Candidate swaps on a small helical binder for programmed cell death protein 5

The target is programmed cell death protein 5, and the binder is a 75-residue minibinder built from four helices. No laboratory measurements are used here: the structures and the binding effects alike are computational predictions.

Target sequence: MADDELQAIRAQRMAAMRQQQQQSQGDPSQAAQKQEDERKQQEDMKNSILSQVLNQSARARLNTIRIAKPEKAAMVENLLVNMARRGQIGGQLGENELKGLLEQVSQQTKQETTVKFDRRRAALDDEDDD

Starting binder sequence: SAERIVERAIRILARGDGASEVFRILSRLSRRTLRRARRAVRRVARRMARRSPDPDRVRRAAILLALLIFLALNQ

Backbone model:
Amino acid sequence: MADDELQAIRAQRMAAMRQQQQQSQGDPSQAAQKQEDERKQQEDMKNSILSQVLNQSARARLNTIRIAKPEKAAMVENLLVNMARRGQIGGQLGENELKGLLEQVSQQTKQETTVKFDRRRAALDDEDDD
Amino acid sequence: SAERIVERAIRILARGDGASEVFRILSRLSRRTLRRARRAVRRVARRMARRSPDPDRVRRAAILLALLIFLALNQ
């Protein structure tokens, strides 16, 4: 009687572990499709937000810049999406405003090579100055 | 004050070619002043747009200013 109960518990535990392992190992093609679906959904949402905060001429210019300088375009796109999700944008940017923003993002990237950000050692040199 | 800085910045940006000048001004400000300016942008822009012959230009300049303040705070 007790030995049968103990074996049943062990068998149940082994089956649960096996089922849990199968769930965690999942079909690789299903995981890849889920990742692809999530990426497409995120891209669609990003494009929808960008169309709401950039007018037509600004979008056309951003598309051109995305081809030539994809890193700069991505930085600007992420900034715009972040600000739009926070409700900080109550209208559309035009081409001139986008150009000014891209120029500042470009200068900020350039300044990283000459800025002594590492020398300020954000944690070490300013610890006793709150 | 932060409101005067915001009003001047919007006026410069509304010209269409002042982003570098405004960013230089913002970069010299303390983080506290930048945060105060960020909170004031919408109020100041709404006031300026009511008196502007081109409210859309003021609105676009204000959006650009909010973005430039965000960049300055993340330096």
């Amino acid at each position: 009687m007790a030995d049968d109960e103990l074996q049943a518990i062990r068998a149940q535990r082994m089956a649960a572990m096996r089922q849990q392992q199968q769930q965690s190992q999942g079909d690789p093609s299903q995981a890849a499709q889920k990742q692809e679906d999530e990426r497409k959904q995120q891209e669609d949402m990003k494009n929808s937000i960008l169309s709401q905060v950039l007018n037509q001429s600004a979008r056309a210019r951003l598309n051109t810049i995305r081809i030539a300088k994809p890193e700069k375009a991505a930085m600007v796109e992420n900034l715009l999406v972040n600000m739009a999700r926070r409700g900080q944008i109550g209208g559309q940017l035009g081409e001139n405003e986008l150009k000014g923003l891209l120029e500042q993002v470009s200068q900020q990237t350039k300044q990283e090579t000459t800025v002594k950000f590492d020398r300020r050692r954000a944690a070490l040199d300013d610890e006793d100055d709150d | 004050s932060a409101e005067r800085i915001v009003e001047r910045a919007i006026r410069i940006l509304a010209r269409g070619d002042g982003a570098s000048e405004v960013f230089r001004i913002l970069s010299r400000l303390s983080r506290r002043t930048l945060r105060r300016a960020r909170r004031a942008v919408r109020r100041v822009a709404r006031r300026m747009a009511r008196r502007s012959p081109d409210p859309d230009r003021v609105r676009r300049a204000a959006i650009l200013l909010a973005l430039l303040i965000f960049l300055a705070l993340n330096q």

The site on the target consists of two helices and the glycine-rich loop between them. The first helix offers greasy side chains, Leu79 and Met83. The loop runs from Gly87 to Gly94. The second helix mixes Leu101 with polar or charged residues such as Glu97, Glu103, Gln104 and Gln108. In the starting model, the binder meets this surface mostly with helix 4: Arg60 pairs with target Glu97, Ile63 rests on the loop, and Leu64, Leu67, Leu68, Phe70 and Leu71 cover the helices. Helix 2 adds Ala19, Ser20 and Phe23. Each candidate below is compared with the parent, meaning the best design so far.

Problem. Suppose someone swaps in Ala19 to Ser on helix 2 of the binder. Would that be an upgrade for binding?

Solution. Yes, a predicted upgrade, and this candidate becomes the parent. Ala19 only touches target Gly100. Ser19 keeps that contact and adds hydrogen bonds to the backbone of Gly100 and to target Glu103 and Gln104. A likely reason is that serine brings a polar group to a polar patch while staying small.

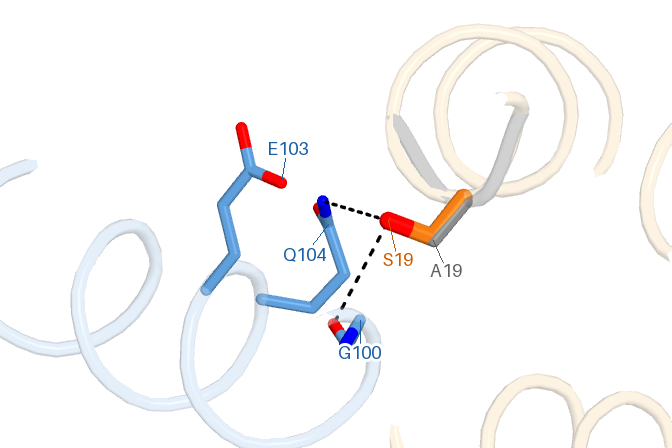
Ala19 to Ser on the binder, with the old side chain in gray, the new one in orange and target residues Gly100, Glu103 and Gln104 in blue; the old binder is laid onto the new pose. Here and below, any dashes link polar atoms that lie close in one sampled model; the text goes by what most predictions agree on, which may be fewer bonds.

Problem. Verdict on Leu68 to Gln together with Phe70 to Leu, both on helix 4?

Solution. Detrimental, by a large predicted margin, so the parent stays. In the parent, Leu68 lies against target Gln104, and Phe70 against target Leu79 and Met83. The candidate's model gives no trustworthy placement, so there are no new contacts to read. Swapping a greasy side chain for a polar one at 68 may contribute, but the pair cannot be separated.

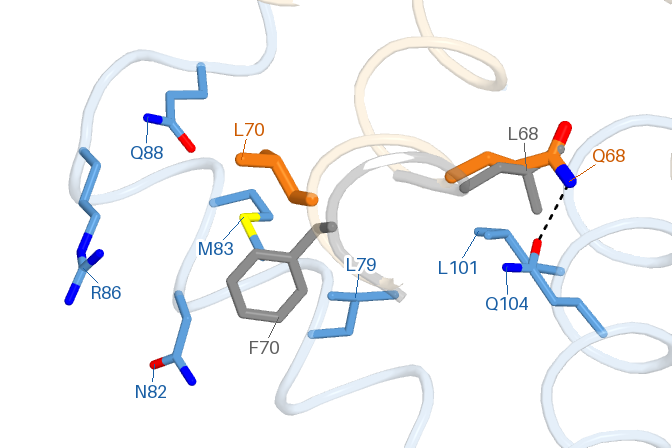
Leu68 to Gln and Phe70 to Leu on the binder, near target residues Leu79, Met83, Leu101 and Gln104.

Problem. If we make Ile12 to Arg, on helix 1, do we lose affinity?

Solution. Yes, affinity is predicted to fall, and the parent is kept. Neither Ile12 nor Arg12 has a lasting contact with the target. The binder does shift, however: Ser20 gains a hydrogen bond to target Gln107, while Ser19 loses its bond to Gln104. One bond gained and one lost do not explain the result.

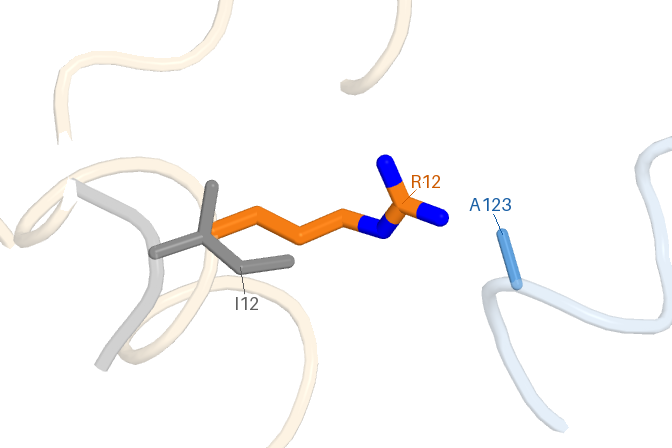
Ile12 to Arg on the binder, with target residue Ala123 drawn.

Problem. Would Phe23 to Gly on helix 2, made together with Arg60 to Met on helix 4, likely compromise the hold of the binder on the target?

Solution. Yes, and severely, according to the prediction; the parent stands. Phe23 rests on target Gln104, and Arg60 forms a salt bridge with target Glu97. The new model is too uncertain to show what replaces them. Methionine has no charge to offer Glu97, which probably hurts, though losing the phenylalanine ring could matter too.

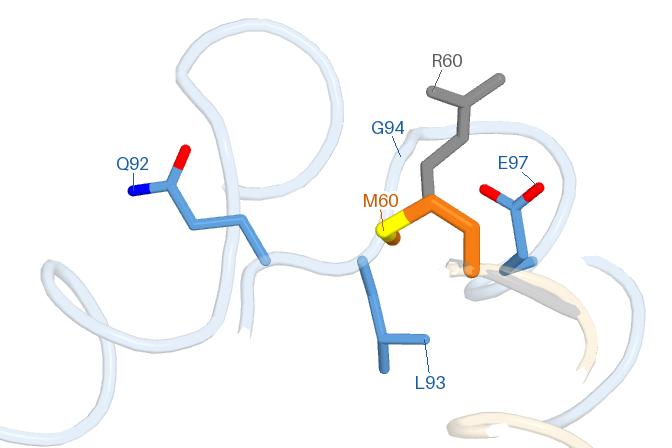
Arg60 to Met on the binder, laid onto the earlier design's pose, near target residues Gln92, Leu93, Gly94 and Glu97.

Problem. Is binding to the target preserved, improved or reduced following Arg60 to Trp and Leu71 to Lys, both on helix 4?

Solution. Reduced, and by a lot in the prediction, so the parent remains. Arg60 again gives up its salt bridge with target Glu97. Leu71, which sits against target Leu79 and Gln108, becomes a charged lysine. Either change could plausibly do harm, the first by removing a charge and the second by placing one beside a greasy leucine. With no dependable pose, the blame cannot be divided.

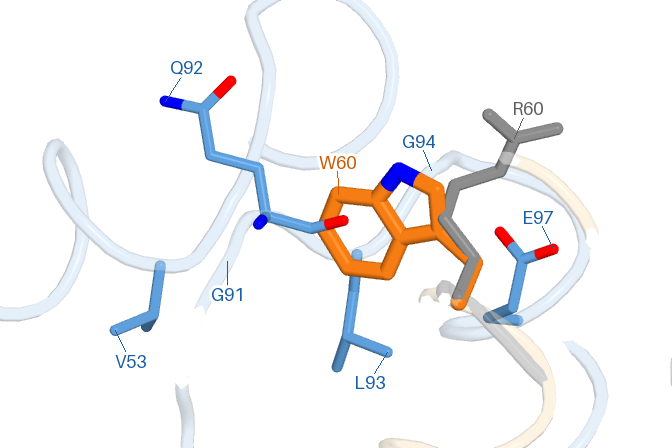
Arg60 to Trp on the binder, laid onto the earlier design's pose, near target residues Gly91, Leu93, Gly94 and Glu97.

Problem. Suppose someone swaps in Arg60 to Leu and Leu68 to Phe, again on helix 4. Would that be an upgrade for binding?

Solution. No, a steep predicted downgrade, and the parent is unchanged. Leucine at 60 is greasy and uncharged, so it cannot replace the salt bridge to target Glu97, a probable part of the loss. Leu68 touches target Gln104 in the parent; what Phe68 does is unknown, since the model reaches no reliable arrangement.

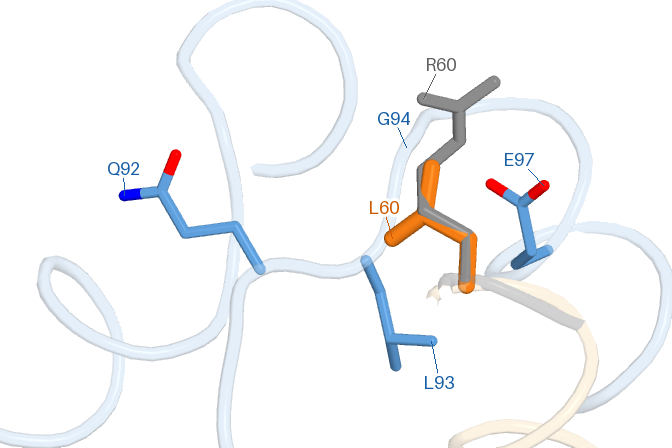
Arg60 to Leu on the binder, laid onto the earlier design's pose, near target residues Gln92, Leu93, Gly94 and Glu97.

Problem. Verdict on Pro53 to Arg, in a loop of the binder?

Solution. Neutral, as predicted, so the parent is retained. Neither the proline nor the arginine makes a lasting contact with the target, which fits the lack of any real change.

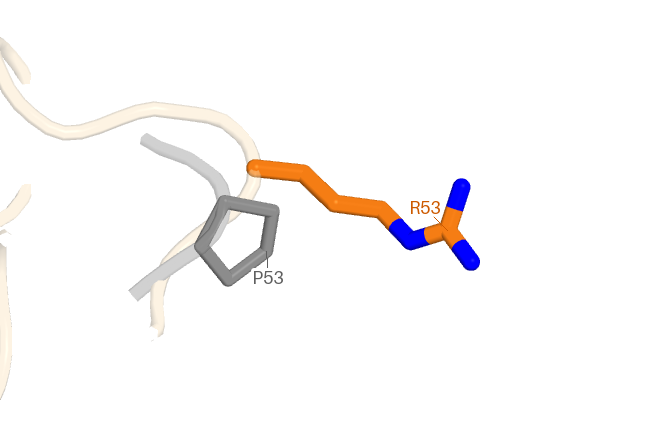
Pro53 to Arg on the binder, where no target residue is close enough to be drawn.

Problem. If we make Arg4 to Glu on helix 1 and Ser19 to Ile on helix 2, do we lose affinity?

Solution. Yes, predicted affinity falls sharply, and the parent holds its place. Ile19 still touches target Gly100 but gives up the serine's hydrogen bonds to Gly100, Glu103 and Gln104. Neighboring Ser20 also loses one to Glu103. Isoleucine cannot hydrogen-bond through its side chain, a likely factor. Position 4 has no lasting target contact before or after, but its share was not tested alone.

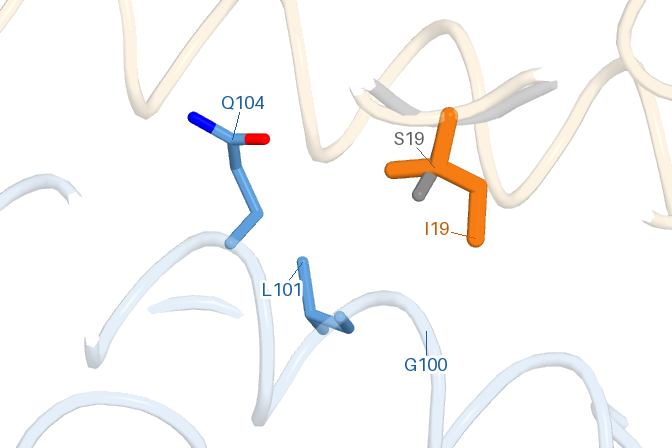
Ser19 to Ile on the binder, with the old binder laid onto the new pose, near target residues Gly100, Leu101 and Gln104.

Problem. Would Leu29 to Phe, in a loop, and Leu67 to Ala, on helix 4, likely compromise the hold of the binder on the target?

Solution. Unlikely; the hold is predicted to tighten, and this candidate becomes the parent. That is surprising from the contacts. Leu67 reaches target Leu79, Leu80, Met83, Leu93 and Leu101, whereas Ala67 keeps only Met83 and Leu101. Ser19 also loses its bond to Gln104, and position 29 has no lasting target contact either way. The contacts do not explain the gain, and the two swaps share the credit unresolved.

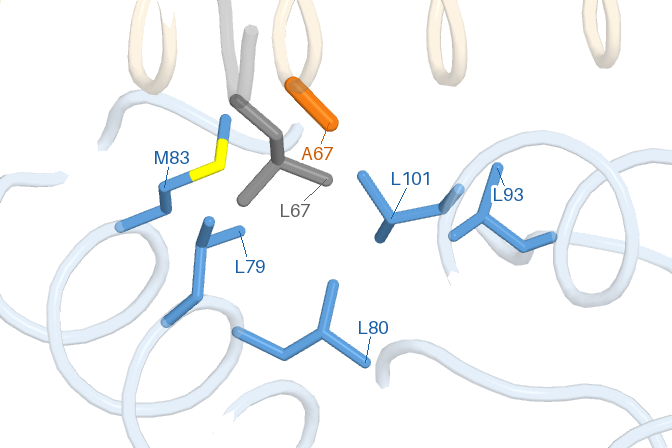
Leu67 to Ala on the binder, near target residues Leu79, Leu80, Met83, Leu93 and Leu101.

Problem. Is binding to the target preserved, improved or reduced following Ser19 to Tyr on helix 2 and Arg36 to Tyr on helix 3?

Solution. Reduced, with a large predicted drop, so the parent stays. Tyr19 still touches target Gly100, but trades the hydrogen bond to that residue's backbone for one to the backbone of Asn96. The binder shifts, and Leu71 loses target Leu79. Tyrosine's bulk is a plausible cause at 19; position 36 has no lasting target contact in either version.

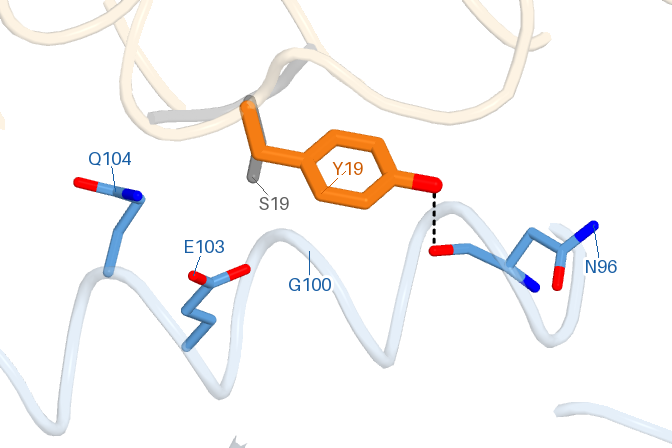
Ser19 to Tyr on the binder, with the old binder laid onto the new pose, near target residues Asn96, Gly100, Glu103 and Gln104.

Problem. Suppose someone swaps in Phe29 to Met, in the loop, and Arg60 to Gln, on helix 4. Would that be an upgrade for binding?

Solution. No, a predicted downgrade, and a large one; the parent is kept. Gln60 still lies against target Glu97, but the salt bridge is gone. The binder moves, and Arg42 gains a hydrogen bond to the backbone of target Gly87, evidently without making up the loss. Glutamine is polar but uncharged, so the missing charge is a reasonable suspect, with the change at 29 unresolved.

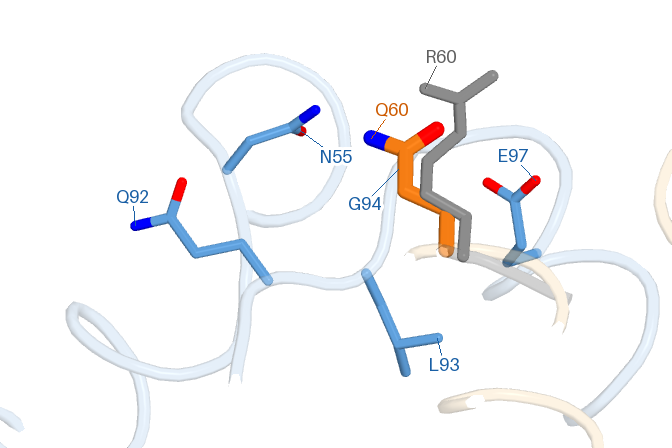
Arg60 to Gln on the binder, near target residues Gln92, Leu93, Gly94 and Glu97.

Problem. Verdict on Leu64 to Tyr, on helix 4?

Solution. Detrimental, strongly so in the prediction, and the parent is unchanged. Leu64 sits against target Glu97 and Leu101. Tyr64 keeps both and adds Gly100, yet the binder shifts: Ser19 loses Gly100 entirely, and Ser20 loses its hydrogen bond to Glu103. The larger tyrosine probably costs more nearby than it gains.

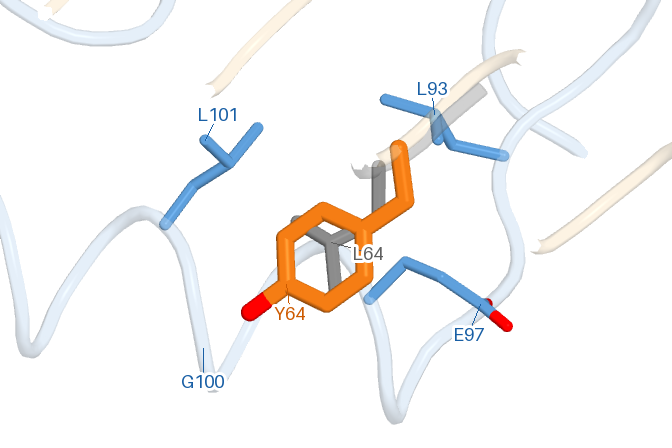
Leu64 to Tyr on the binder, near target residues Leu93, Glu97, Gly100 and Leu101.

Problem. If we make Arg60 to Tyr, alone, do we lose affinity?

Solution. Yes, predicted affinity falls far, and the parent remains. No second swap clouds this case. The model finds no secure pose, so the new contacts are unknown, but tyrosine cannot supply the positive charge that meets target Glu97 in the parent, the likeliest reason for the fall.

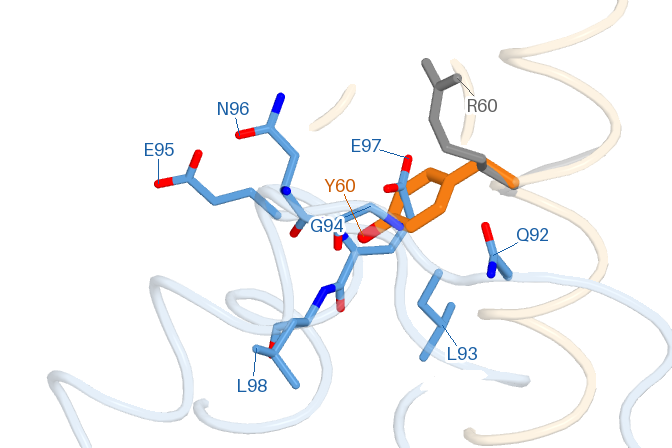
Arg60 to Tyr on the binder, laid onto the earlier design's pose, near target residues Leu93, Gly94, Asn96 and Glu97.

Problem. Would Phe23 to Trp on helix 2 and Arg42 to His on helix 3 likely compromise the hold of the binder on the target?

Solution. Unlikely; the hold is predicted to stay about the same, so the parent is kept. Trp23 rests on target Gln104 and Gln108 just as Phe23 does, one flat aromatic ring system standing in for another. Arg42 has only a marginal contact with target Gly87, which His42 drops, while Ile63 picks up Ile89.

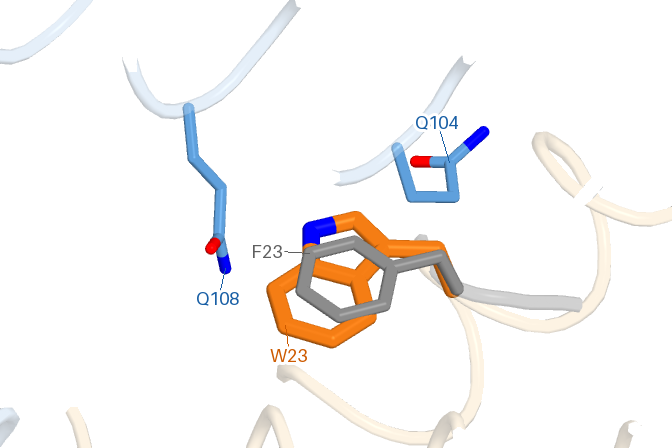
Phe23 to Trp on the binder, near target residues Gln104 and Gln108.

Problem. Is binding to the target preserved, improved or reduced following Phe23 to Tyr on helix 2 and Gln75 to Glu at the end of the chain?

Solution. Preserved, according to the prediction, and the parent stays. Tyr23 remains against target Gln104 and now hydrogen-bonds to Gln108. Glu75 forms a salt bridge with target Arg86, but binder Arg38 also comes near Arg86, setting like charges close together. These effects may offset one another.

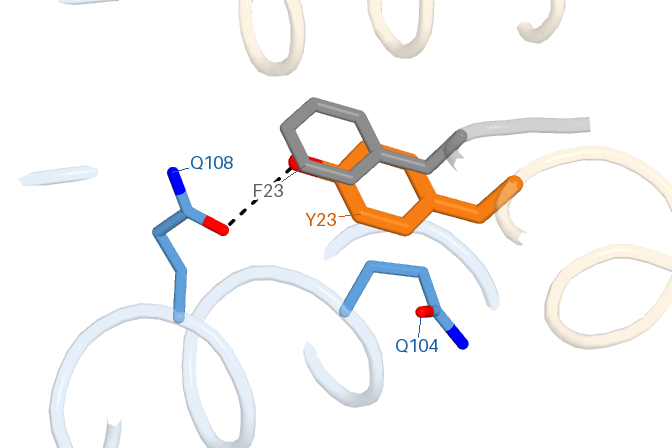
Phe23 to Tyr on the binder, near target residues Gln104 and Gln108.

Problem. Suppose someone swaps in Arg36 to Glu on helix 3 and Gln75 to Val at the chain's end. Would that be an upgrade for binding?

Solution. No, a predicted downgrade, and the parent holds. Position 36 has no lasting target contact before or after. Gln75 grazes target Gln108 and Arg119; Val75 grazes only Gln108. Elsewhere, Arg38 gains Gln88 while Ser20 loses its hydrogen bond to Glu103. These small changes leave the cause uncertain.

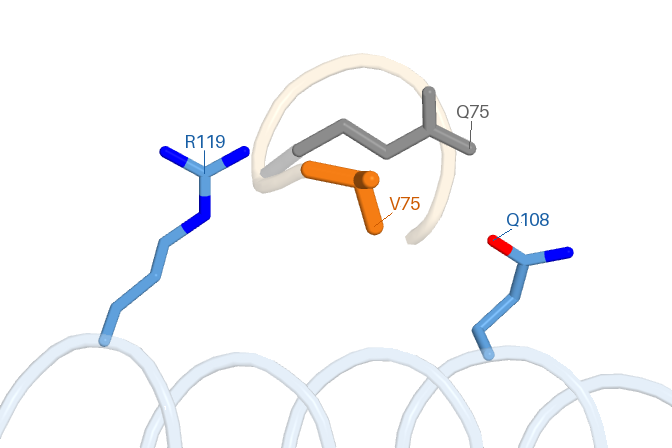
Gln75 to Val on the binder, near target residues Gln108 and Arg119.

Problem. Verdict on Phe70 to Val and Leu71 to Met, neighbors on helix 4?

Solution. Beneficial, by prediction, and this candidate becomes the parent. Val70 keeps target Leu79 and Met83, giving up only Asn82. Met71 keeps Leu79, Gln104 and Gln108 and adds Val105. Elsewhere, the backbone of Gly16 hydrogen-bonds to Asn96, Ser20 bonds to Gln107, and Ile63 meets Ile89. Both new side chains remain greasy, which suits Leu79, but the swaps cannot be credited separately.

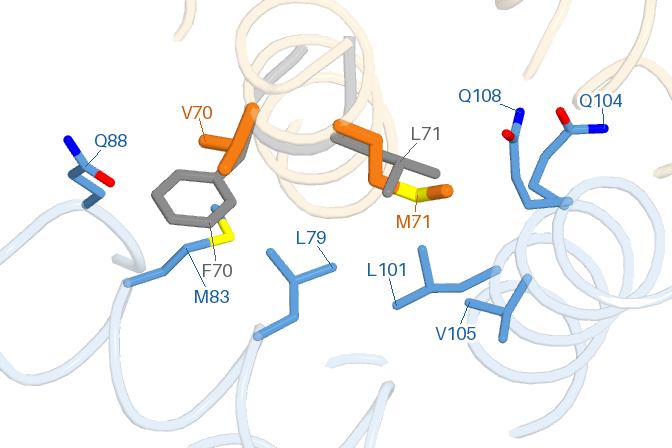
Phe70 to Val and Leu71 to Met on the binder, near target residues Leu79, Met83, Gln104, Val105 and Gln108.

Problem. If we make Ser19 to Ala, on helix 2, do we lose affinity?

Solution. No, affinity is predicted to be roughly kept, and the parent stays as it is. Ala19 still touches target Gly100 but loses the hydrogen bond to its backbone, and Gly16 loses its bond to Asn96. Serine's earlier advantage over alanine does not reappear in this changed parent. Staying small may matter more here than the hydrogen bond.

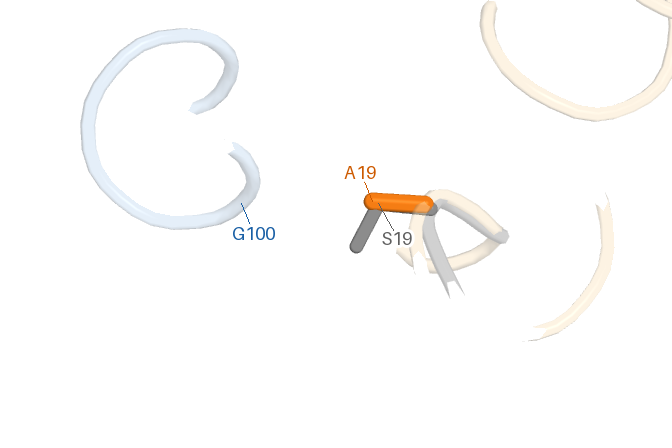
Ser19 to Ala on the binder, with the old binder laid onto the new pose, near target residue Gly100.

Problem. Would Ser20 to Asn on helix 2 and Leu64 to Tyr on helix 4 likely compromise the hold of the binder on the target?

Solution. Yes, badly, in the prediction, so the parent is kept. Asn20 exchanges hydrogen bonds to target Gln104 and Gln107 for one to Gln88. Tyr64 leaves Glu97 and Leu101 for Leu79 and Met83, with hydrogen bonds to Arg86 and Gln88. The binder shifts, and Ser19 loses Gly100. Tyrosine's size and polarity probably suit this spot poorly, though Asn20 may add to the damage.

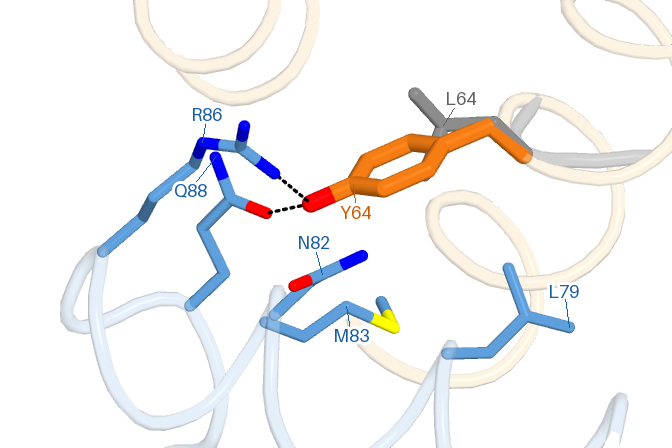
Leu64 to Tyr on the binder, with the old binder laid onto the new pose, near target residues Leu79, Met83, Arg86 and Gln88.

The overall best is therefore the parent that carries Ser19, Phe29, Ala67, Val70 and Met71. It is predicted to be far better than the starting design.

Best binder sequence: SAERIVERAIRILARGDGSSEVFRILSRFSRRTLRRARRAVRRVARRMARRSPDPDRVRRAAILLAALIVMALNQ

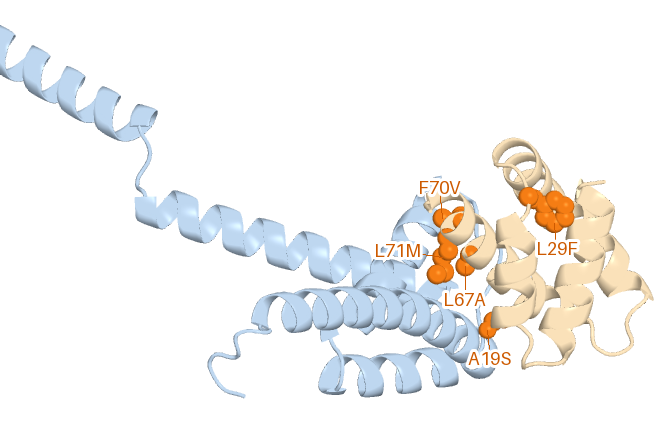
The whole complex, with the target in pale blue, the binder in pale orange and the side chains that differ from the start as orange spheres.

What does this target want from a binder? The predictions favor a positively charged arginine at 60, facing target Glu97. Methionine, tryptophan, leucine, glutamine and tyrosine all fare far worse there, and tyrosine does so alone. They favor leucine at 64, against Glu97 and Leu101; tyrosine fails there both alone and in company. At 19, beside Gly100, a small residue is favored: serine or alanine serves, while isoleucine and tyrosine do badly, each alongside a second swap. At 23, against Gln104, any of the three aromatic residues seems acceptable; glycine looks risky but was tried only with the loss of Arg60.

Along the rest of helix 4, the best design uses alanine at 67, valine at 70 and methionine at 71 against the greasy part of the site, though each arrived with a partner. Leucine at 68 is the safer choice, since glutamine and phenylalanine appear only in failing pairs, and lysine at 71 carries the same doubt. Away from the contacts, caution still pays: arginine is tolerated at 53 but predicted to hurt at 12. Above all, the predictions advise against giving up the charge at 60 or crowding positions 19 and 64.